# A nanobody against a bacterial translation initiation factor

Target, a bacterial translation initiation factor: MAKLRIEKAGRGGKTVTVVDGLPRNEVFLRELLQELKRACGCGGAVRETAIELQGDLRDRVRDHLTGKGHAVKG

Starting nanobody (VHH): QVQLQESGGGLVQAGGSLRLSCAVSGSSGEILSMDWYRQAPGKQRELVASLVWGVFKFYADSVKGRFTITRDNAKNTVYLQMNSLKPEDTAVYYCHALRRDEYDPSRQVDYWGQGTQVTVSS

Modelled complex:
């Protein structure tokens, strides 16, 4: 199950969306990051087993993942 | 204890087909991905196919269009259908599972099978 949250203070005050609970599979994380960046029009990076996206994109990420058939919390 | 058992390997002529099976036993944790790797003599182990969250499929460029990964949830078994086999596909094929730890959901644990030999003669 993917888990969504936002963070602010630890990133120079800017809002990031954190997509957590992801499988530790390198090709999956890389491909998902690219797809989310394209779908949301944002910057981002893989951080260990999480994806960080610039901005508050929880609703867009949730819509994208649920549209592909995945459960999302957050 | 989680166990992965590969089967279906063997000797086949170029252009032929094989289906590898990987049976998963001894586990109650969530399966996060099931993957096939291969290793030819003198080469590094390489990813062949991944099935992530039961729906996302990924393939190495060298096997795209020829190999298909599938899963039978009822049998806890993952398959690799290998068509149009080439001598370059000769390798030991390993099943790999990534599972969420049943006691600490933040932990993910790797499990490996013992491998099954595939030999493609020209």
């Amino acid at each position: 199950m993917a888990k969504l949250r936002i963070e602010k203070a630890g990133r120079g005050g800017k809002t990031v969306t954190v997509v957590d609970g992801l499988p530790r599979n390198e090709v999956f994380l890389r491909e998902l990051l690219q797809e989310l960046k394209r779908a949301c029009g944002c910057g981002g990076a893989v951080r260990e087993t999480a994806i960080e996206l610039q901005g508050d994109l929880r609703d867009r990420v949730r819509d994208h993942l649920t549209g592909k058939g995945h459960a999302v919390k957050g | 204890q989680v166990q992965l058992q590969e089967s279906g390997g063997g000797l086949v002529q170029a252009g032929g087909s094989l289906r590898l099976s990987c049976a998963v036993s001894g586990s109650s944790g969530e399966i996060l991905s099931m993957d096939w790797y291969r290793q030819a003599p003198g080469k590094q182990r390489e990813l062949v196919a991944s099935l992530v969250w039961g729906v996302f499929k990924f393939y190495a460029d060298s096997v795209k269009g020829r190999f298909t990964i599938t899963r039978d949830n009822a049998k806890n078994t993952v398959y690799l259908q290998m068509n149009s086999l080439k001598p370059e596909d000769t390798a030991v094929y390993y099943c790999h599972a990534l599972r969420r730890d049943e006691y600490d959901p933040s932990r993910q644990v790797d499990y490996w099978g013992q491998g099954t030999q595939v030999t493609v003669s020209s």

The site centers on the target's Pro23–Arg24–Asn25 loop and the helix bearing Val27 and Phe28. Binder CDR1 touches Pro23, CDR2 covers Phe28, and CDR3 meets Arg24. Numbering is sequential, not Kabat or IMGT. Mutated residues are always the binder's, and their contact partners are the target's. All structures and binding changes here are computed, with nothing measured in the lab.

## CDR2 and the Phe28 face

Candidate 1 is S50F/V52A/L98I. Ser50 hydrogen-bonds to Asn25, Val52 touches Pro23, Asn25 and Phe28, and Leu98 lies against Pro23 and Arg24. With these mutations, affinity will probably decrease. Phe50 and Ala52 contact only Phe28, and Ile98 just grazes the loop, suggesting a weakened hold around Pro23.

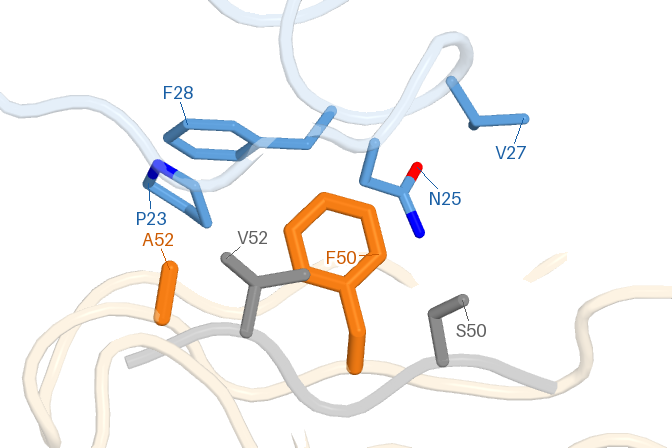
S50F/V52A near target Pro23, Asn25 and Phe28, with old side chains gray, new ones orange and target residues blue. Only one of the repeated predictions is pictured each time, with dashes for its possible hydrogen bonds; the text counts only contacts that most of the models share.

Candidate 2 is F56R/R99Y. Phe56 rests on Phe28 and Lys68, while Arg99 has no steady partner. If these are engineered in, the target should find the binder a tighter partner, so this becomes the working design. Arg56 keeps the Phe28 contact, salt-bridges Glu35 and hydrogen-bonds to His70. Its long stem and charged tip likely suit this hydrophobic patch with an acidic edge, though Tyr99, which makes no lasting contact, could contribute indirectly.

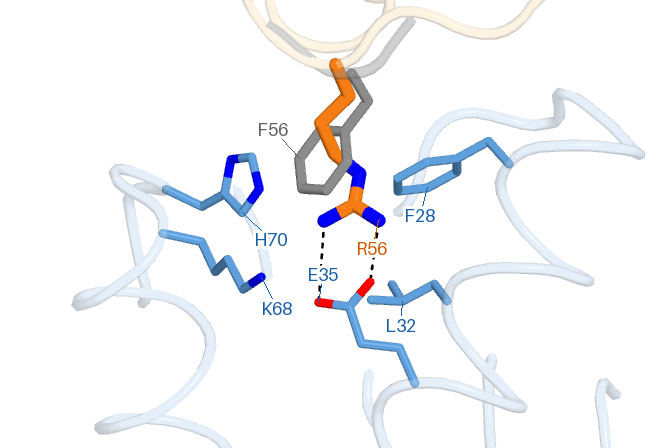
F56R beside target Phe28, Glu35, Lys68 and His70.

Candidate 3 is S33N/W53Y/L98E. Ser33 brushes Asn25, Trp53 spans Ala2, Leu22, Pro23, Phe28 and His70, and Leu98 covers Pro23 and Arg24. Predicted binding verdict: much worsened. No reliable complex emerges, though added polarity against Pro23 is a plausible cause.

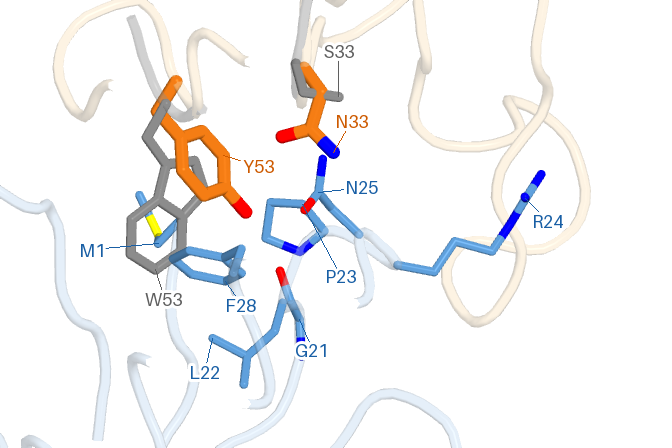
W53Y/S33N overlaid on the earlier pose, near target Pro23, Asn25 and Phe28.

Candidate 4, S50G/R56G/L98Q, changes the residues bonded to Asn25 and Glu35, plus the leucine against Pro23 and Arg24. Affinity will probably fall sharply. The binder's placement becomes uncertain, perhaps because glycines remove side-chain contacts and loosen CDR2.

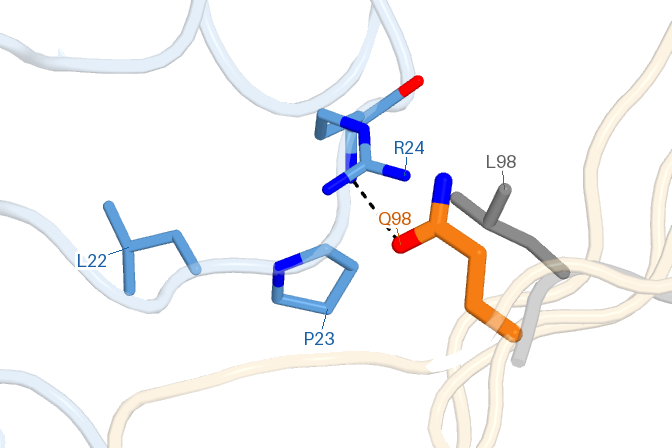
L98Q by target Leu22, Pro23 and Arg24.

Candidate 5 is L32V/R56N/R100I. Leu32 touches Pro23, Arg56 engages Phe28, Glu35 and His70, and Arg100 hydrogen-bonds to the Gly21 backbone. The target should find this a far looser partner. Val32 still reaches Pro23, but Ile100 has no stable contact and Asn56 keeps only the His70 bond. Losing the salt bridge and Phe28 packing probably matters.

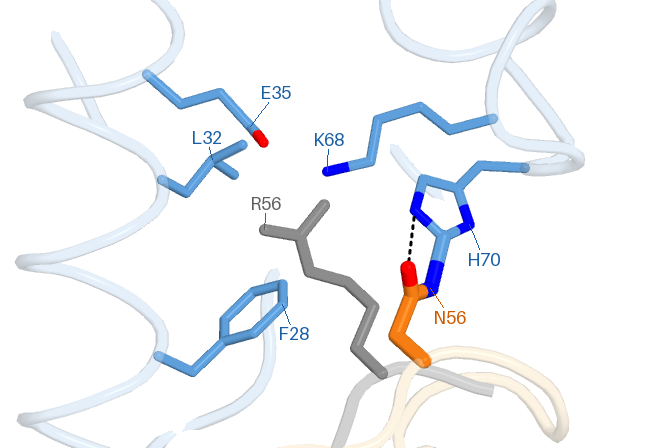
R56N near target Phe28, Glu35 and His70.

## The Arg24 contact and neighboring hydrophobic surface

Candidate 6 is F58Y/Q108L/D110E. Phe58 sits on Val27, Phe28 and Glu31, Gln108 hydrogen-bonds to the backbone of Leu22 and Arg24, and Asp110 salt-bridges Arg24. Computed binding verdict: greatly worsened. The pose is unresolved, but leucine cannot make glutamine's side-chain hydrogen bonds, which may explain some of the loss.

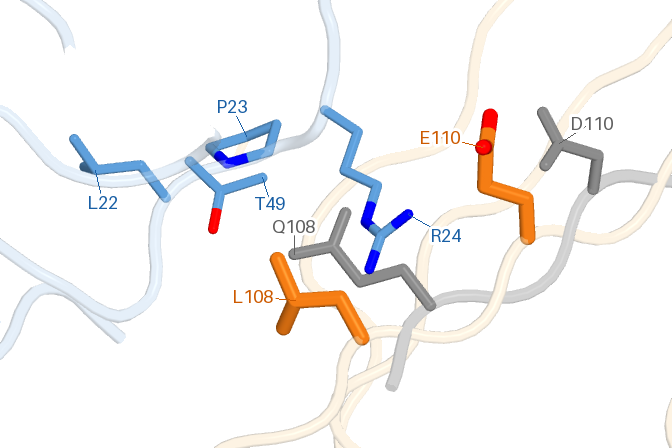
Q108L/D110E around target Leu22, Pro23 and Arg24.

Candidate 7 is V52L/W53L/F58L. Val52 now touches Pro23 and Phe28, Trp53 spreads across Pro23, His70 and their neighbors, and Phe58 covers the Val27 helix. Affinity will probably increase, and all three leucines enter the working design. Leu52 also reaches Asn25, Leu53 retains Pro23 and His70, and Leu58 retains Val27 and Phe28. Binder Val55 settles on Gly69 and His70, while Arg56 trades His70 for a salt bridge to Glu31. Together, the leucines seem to let CDR2 seat better.

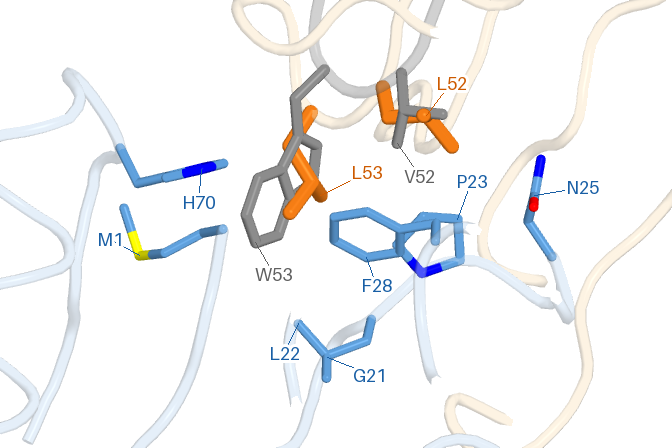
W53L/V52L against target Pro23, Asn25, Phe28 and His70.

Candidate 8 is S33D/L53F. Ser33 skims Pro23, and Leu53 contacts Pro23 and His70. The target should find this a much looser partner. There is no dependable pose. Charge beside Pro23 could be responsible, as could a rigid ring in the repacked CDR2, although the earlier design accommodated tryptophan there.

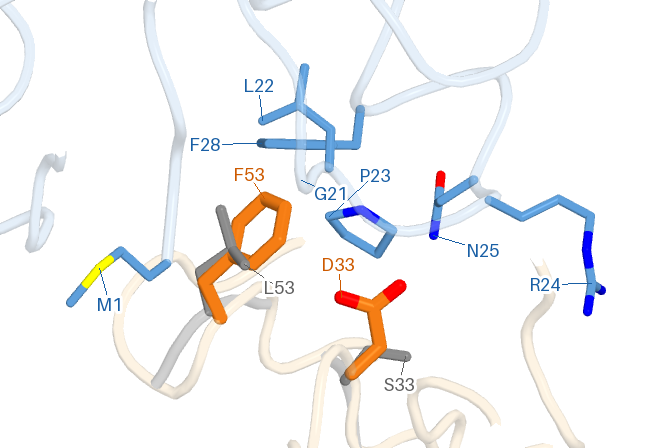
L53F/S33D superimposed on the earlier pose, by target Leu22, Pro23 and Phe28.

Candidate 9 is L32I/S50D/R56S. Leu32 meets Pro23, Ser50 now only grazes Asn25, and Arg56 lies on Phe28, pairing with Glu31 and Glu35. Predicted binding verdict: severely worsened. The binder finds no convincing position, plausibly because it loses positive charge and gains negative charge facing an acidic helix.

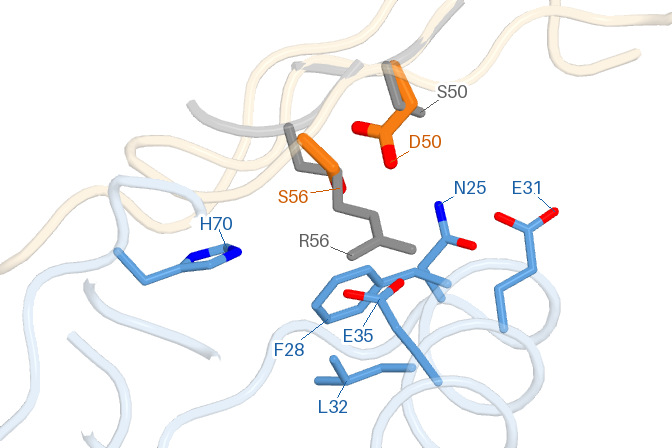
R56S/S50D placed on the earlier pose, near target Asn25, Phe28, Glu31 and Glu35.

## The rim of the interface

Candidate 10, K57R/D104N, changes two residues without steady target contacts. Affinity will probably stay about the same. Neither replacement engages the target, which likely explains the result, and neither is kept.

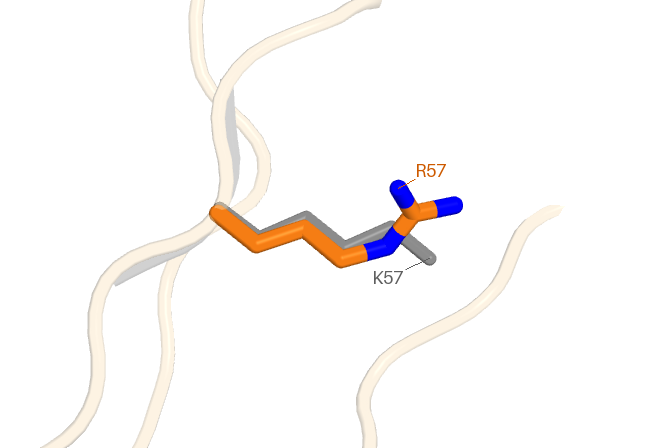
K57R, with no target residue close enough to draw.

Candidate 11 is I31V/R100L/D104N. Ile31 and Asp104 have no regular partners, while Arg100 now sits near the like-charged Lys3. The target should find this a tighter partner, and it becomes the working design. Leu100 just brushes Lys3, and Val31 and Asn104 remain uninvolved. Binder Glu30 gains contact with Met1, while Leu98 leaves Pro23. Relieved repulsion is a reasonable guess, but R100L is not isolated, and candidate 5 removed the same charge amid other mutations without a net gain.

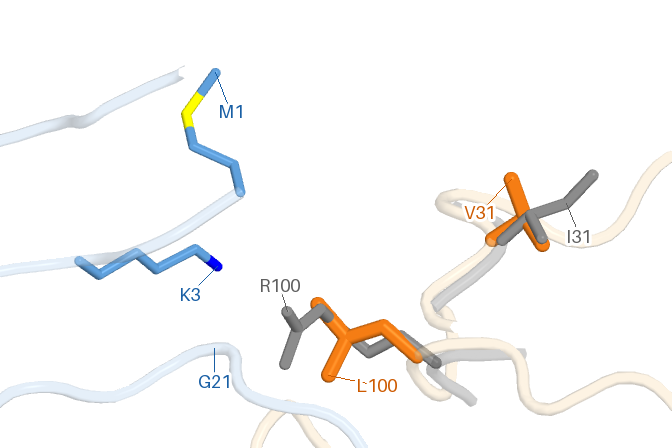
R100L/I31V near target Met1, Lys3 and Gly21.

## Around Pro23

Candidate 12 is S50T/L52N. Ser50 lightly touches Asn25, and Leu52 nestles among Pro23, Asn25 and Phe28. Modelled binding verdict: much worsened. Thr50 still grazes Asn25, whereas Asn52 loses it and sets a polar amide against Pro23 and Phe28. That mismatch may be costly, though threonine could share the blame.

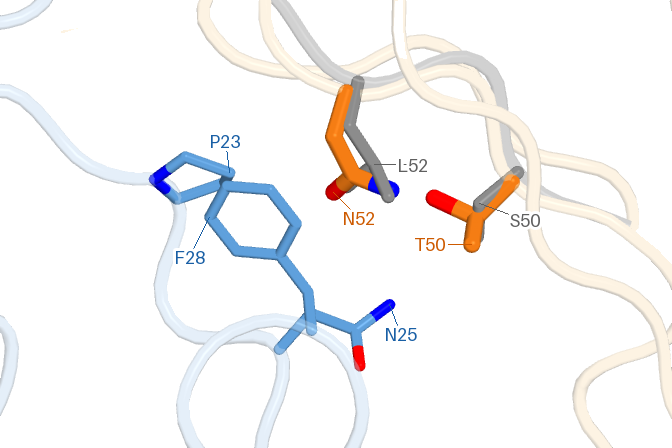
L52N/S50T beside target Pro23, Asn25 and Phe28.

Candidate 13 is V55Q/Q108Y/D110W. Val55 rests on Gly69 and His70, Gln108 bonds to the Leu22 and Arg24 backbone, and Asp110 pairs with Arg24. Affinity will probably drop steeply. No trustworthy pose results, and bulky aromatics seem poor substitutes for those polar anchors.

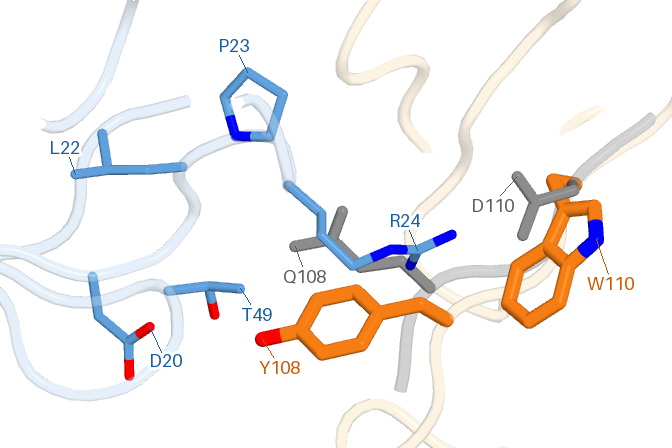
Q108Y/D110W overlaid on the earlier pose, around target Leu22, Pro23 and Arg24.

Candidate 14 is L32T/S50T, at the positions touching Pro23 and skimming Asn25. The target should find this a far looser partner. Yet Thr32 contacts Leu22 and Pro23, Thr50 still skims Asn25, and binder Glu30 gains a salt bridge to Lys3, so the contacts don't explain the drop. S50T recurs from candidate 12, making it suspect, but never appears alone.

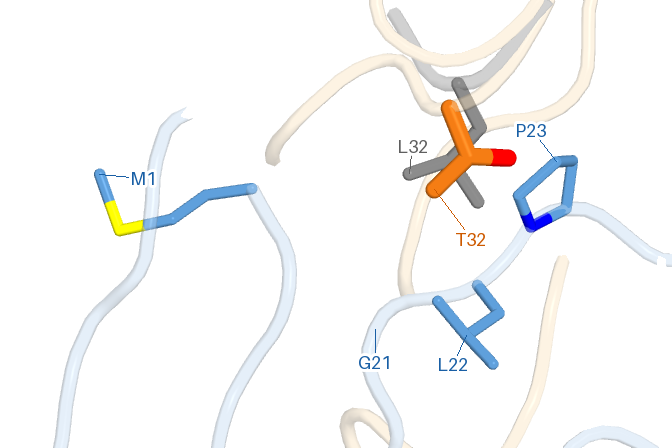
L32T near target Leu22 and Pro23.

Candidate 15, L32G/L52E/L58Q, replaces leucines that collectively cover Pro23, Asn25, Val27 and Phe28. Predicted binding verdict: greatly worsened. The complex is poorly defined, presumably because so much nonpolar packing disappears.

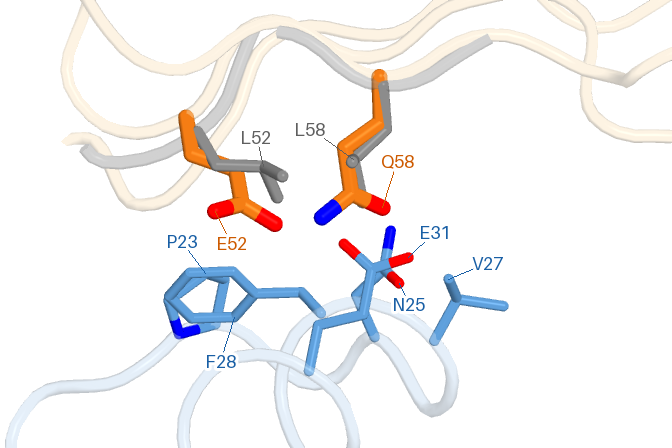
L52E/L58Q laid onto the earlier pose, facing target Pro23, Val27 and Phe28.

## The Val27 patch and CDR3

Candidate 16 is L58I/L98I/L100D. Leu58 contacts Val27 and Phe28, Leu98 leans on Arg24, and Leu100 brushes Lys3. Affinity will probably decrease. Ile58 keeps both partners, Ile98 only skims Pro23 and Arg24, and Asp100 forms no salt bridge with Lys3. As in candidate 1, branching near the backbone may leave residue 98 less well seated.

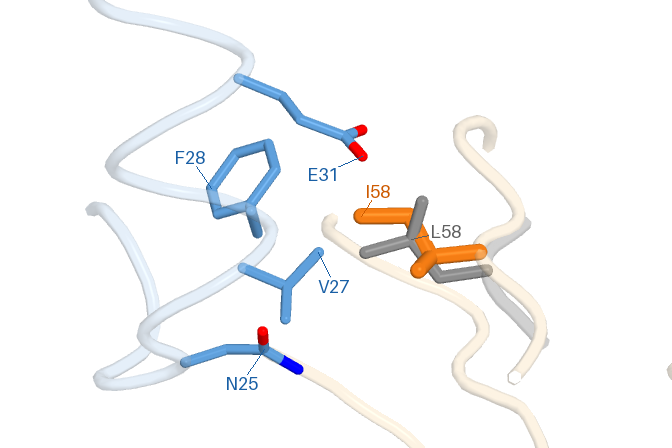
L58I against target Val27 and Phe28.

Candidate 17 is V55H/L58M/L98V. Val55 touches Gly69 and His70, Leu58 touches Val27 and Phe28, and Leu98 touches Arg24. The target should find this a much looser partner. His55 and Met58 preserve their contacts, and His55 even hydrogen-bonds to the Lys68 backbone. Val98 loses Arg24, so its shorter reach is the most visible possible cause.

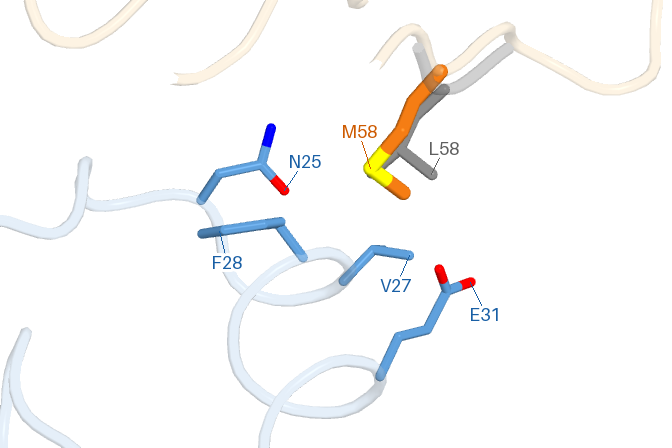
L58M beside target Val27 and Phe28.

Candidate 18 is L58Q/L100H/Q108L. Leu58 covers Val27 and Phe28, Leu100 grazes Lys3, and Gln108 bonds to the loop backbone. Computed binding verdict: severely worsened. No credible pose forms, perhaps because an amide now faces a hydrophobic patch while a hydrocarbon faces backbone that needs hydrogen bonds.

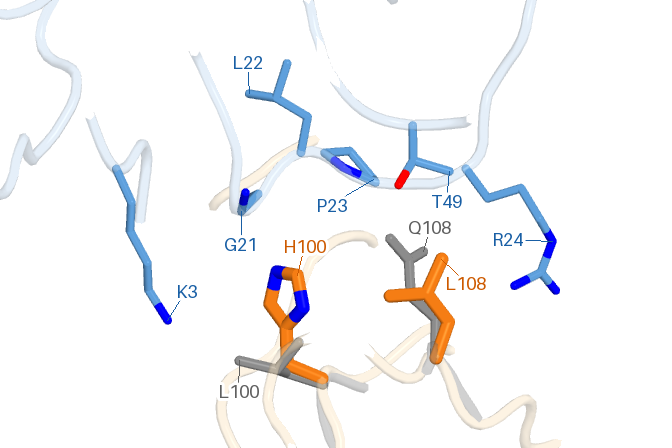
Q108L/L100H superimposed on the earlier pose, near target Lys3, Leu22 and Arg24.

## What the target wants

The best design is candidate 11, carrying I31V/V52L/W53L/F56R/F58L/R99Y/R100L/D104N. It has a confidently modelled interface and is predicted to bind far better than the starting nanobody.

Final sequence: QVQLQESGGGLVQAGGSLRLSCAVSGSSGEVLSMDWYRQAPGKQRELVASLLLGVRKLYADSVKGRFTITRDNAKNTVYLQMNSLKPEDTAVYYCHALYLDEYNPSRQVDYWGQGTQVTVSS

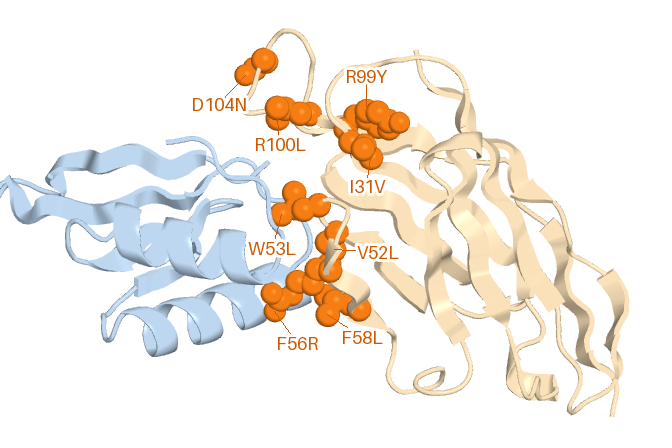
The final complex, with the target pale blue, the binder pale orange and mutated side chains as orange spheres.

The predictions favor aliphatic side chains over the target's Pro23, Val27, Phe28 and His70, supplied by binder Leu32, Leu52, Leu53, Val55 and Leu58. Binder Arg56 suits the edge, lying across Phe28 to reach Glu35. In CDR3, they favor keeping Leu98 against target Arg24, Gln108 for backbone hydrogen bonds and Asp110 for the salt bridge. Neutral Leu100 appears preferable to arginine near target Lys3.

They disfavor polar replacements for the interface leucines, shorter or beta-branched residues at 98, loss of Arg56, and hydrophobic replacements at 108 and 110. Every candidate that changes binder Ser33 or Ser50 also fares worse. Since all mutations come in groups, these preferences are inferences about each position.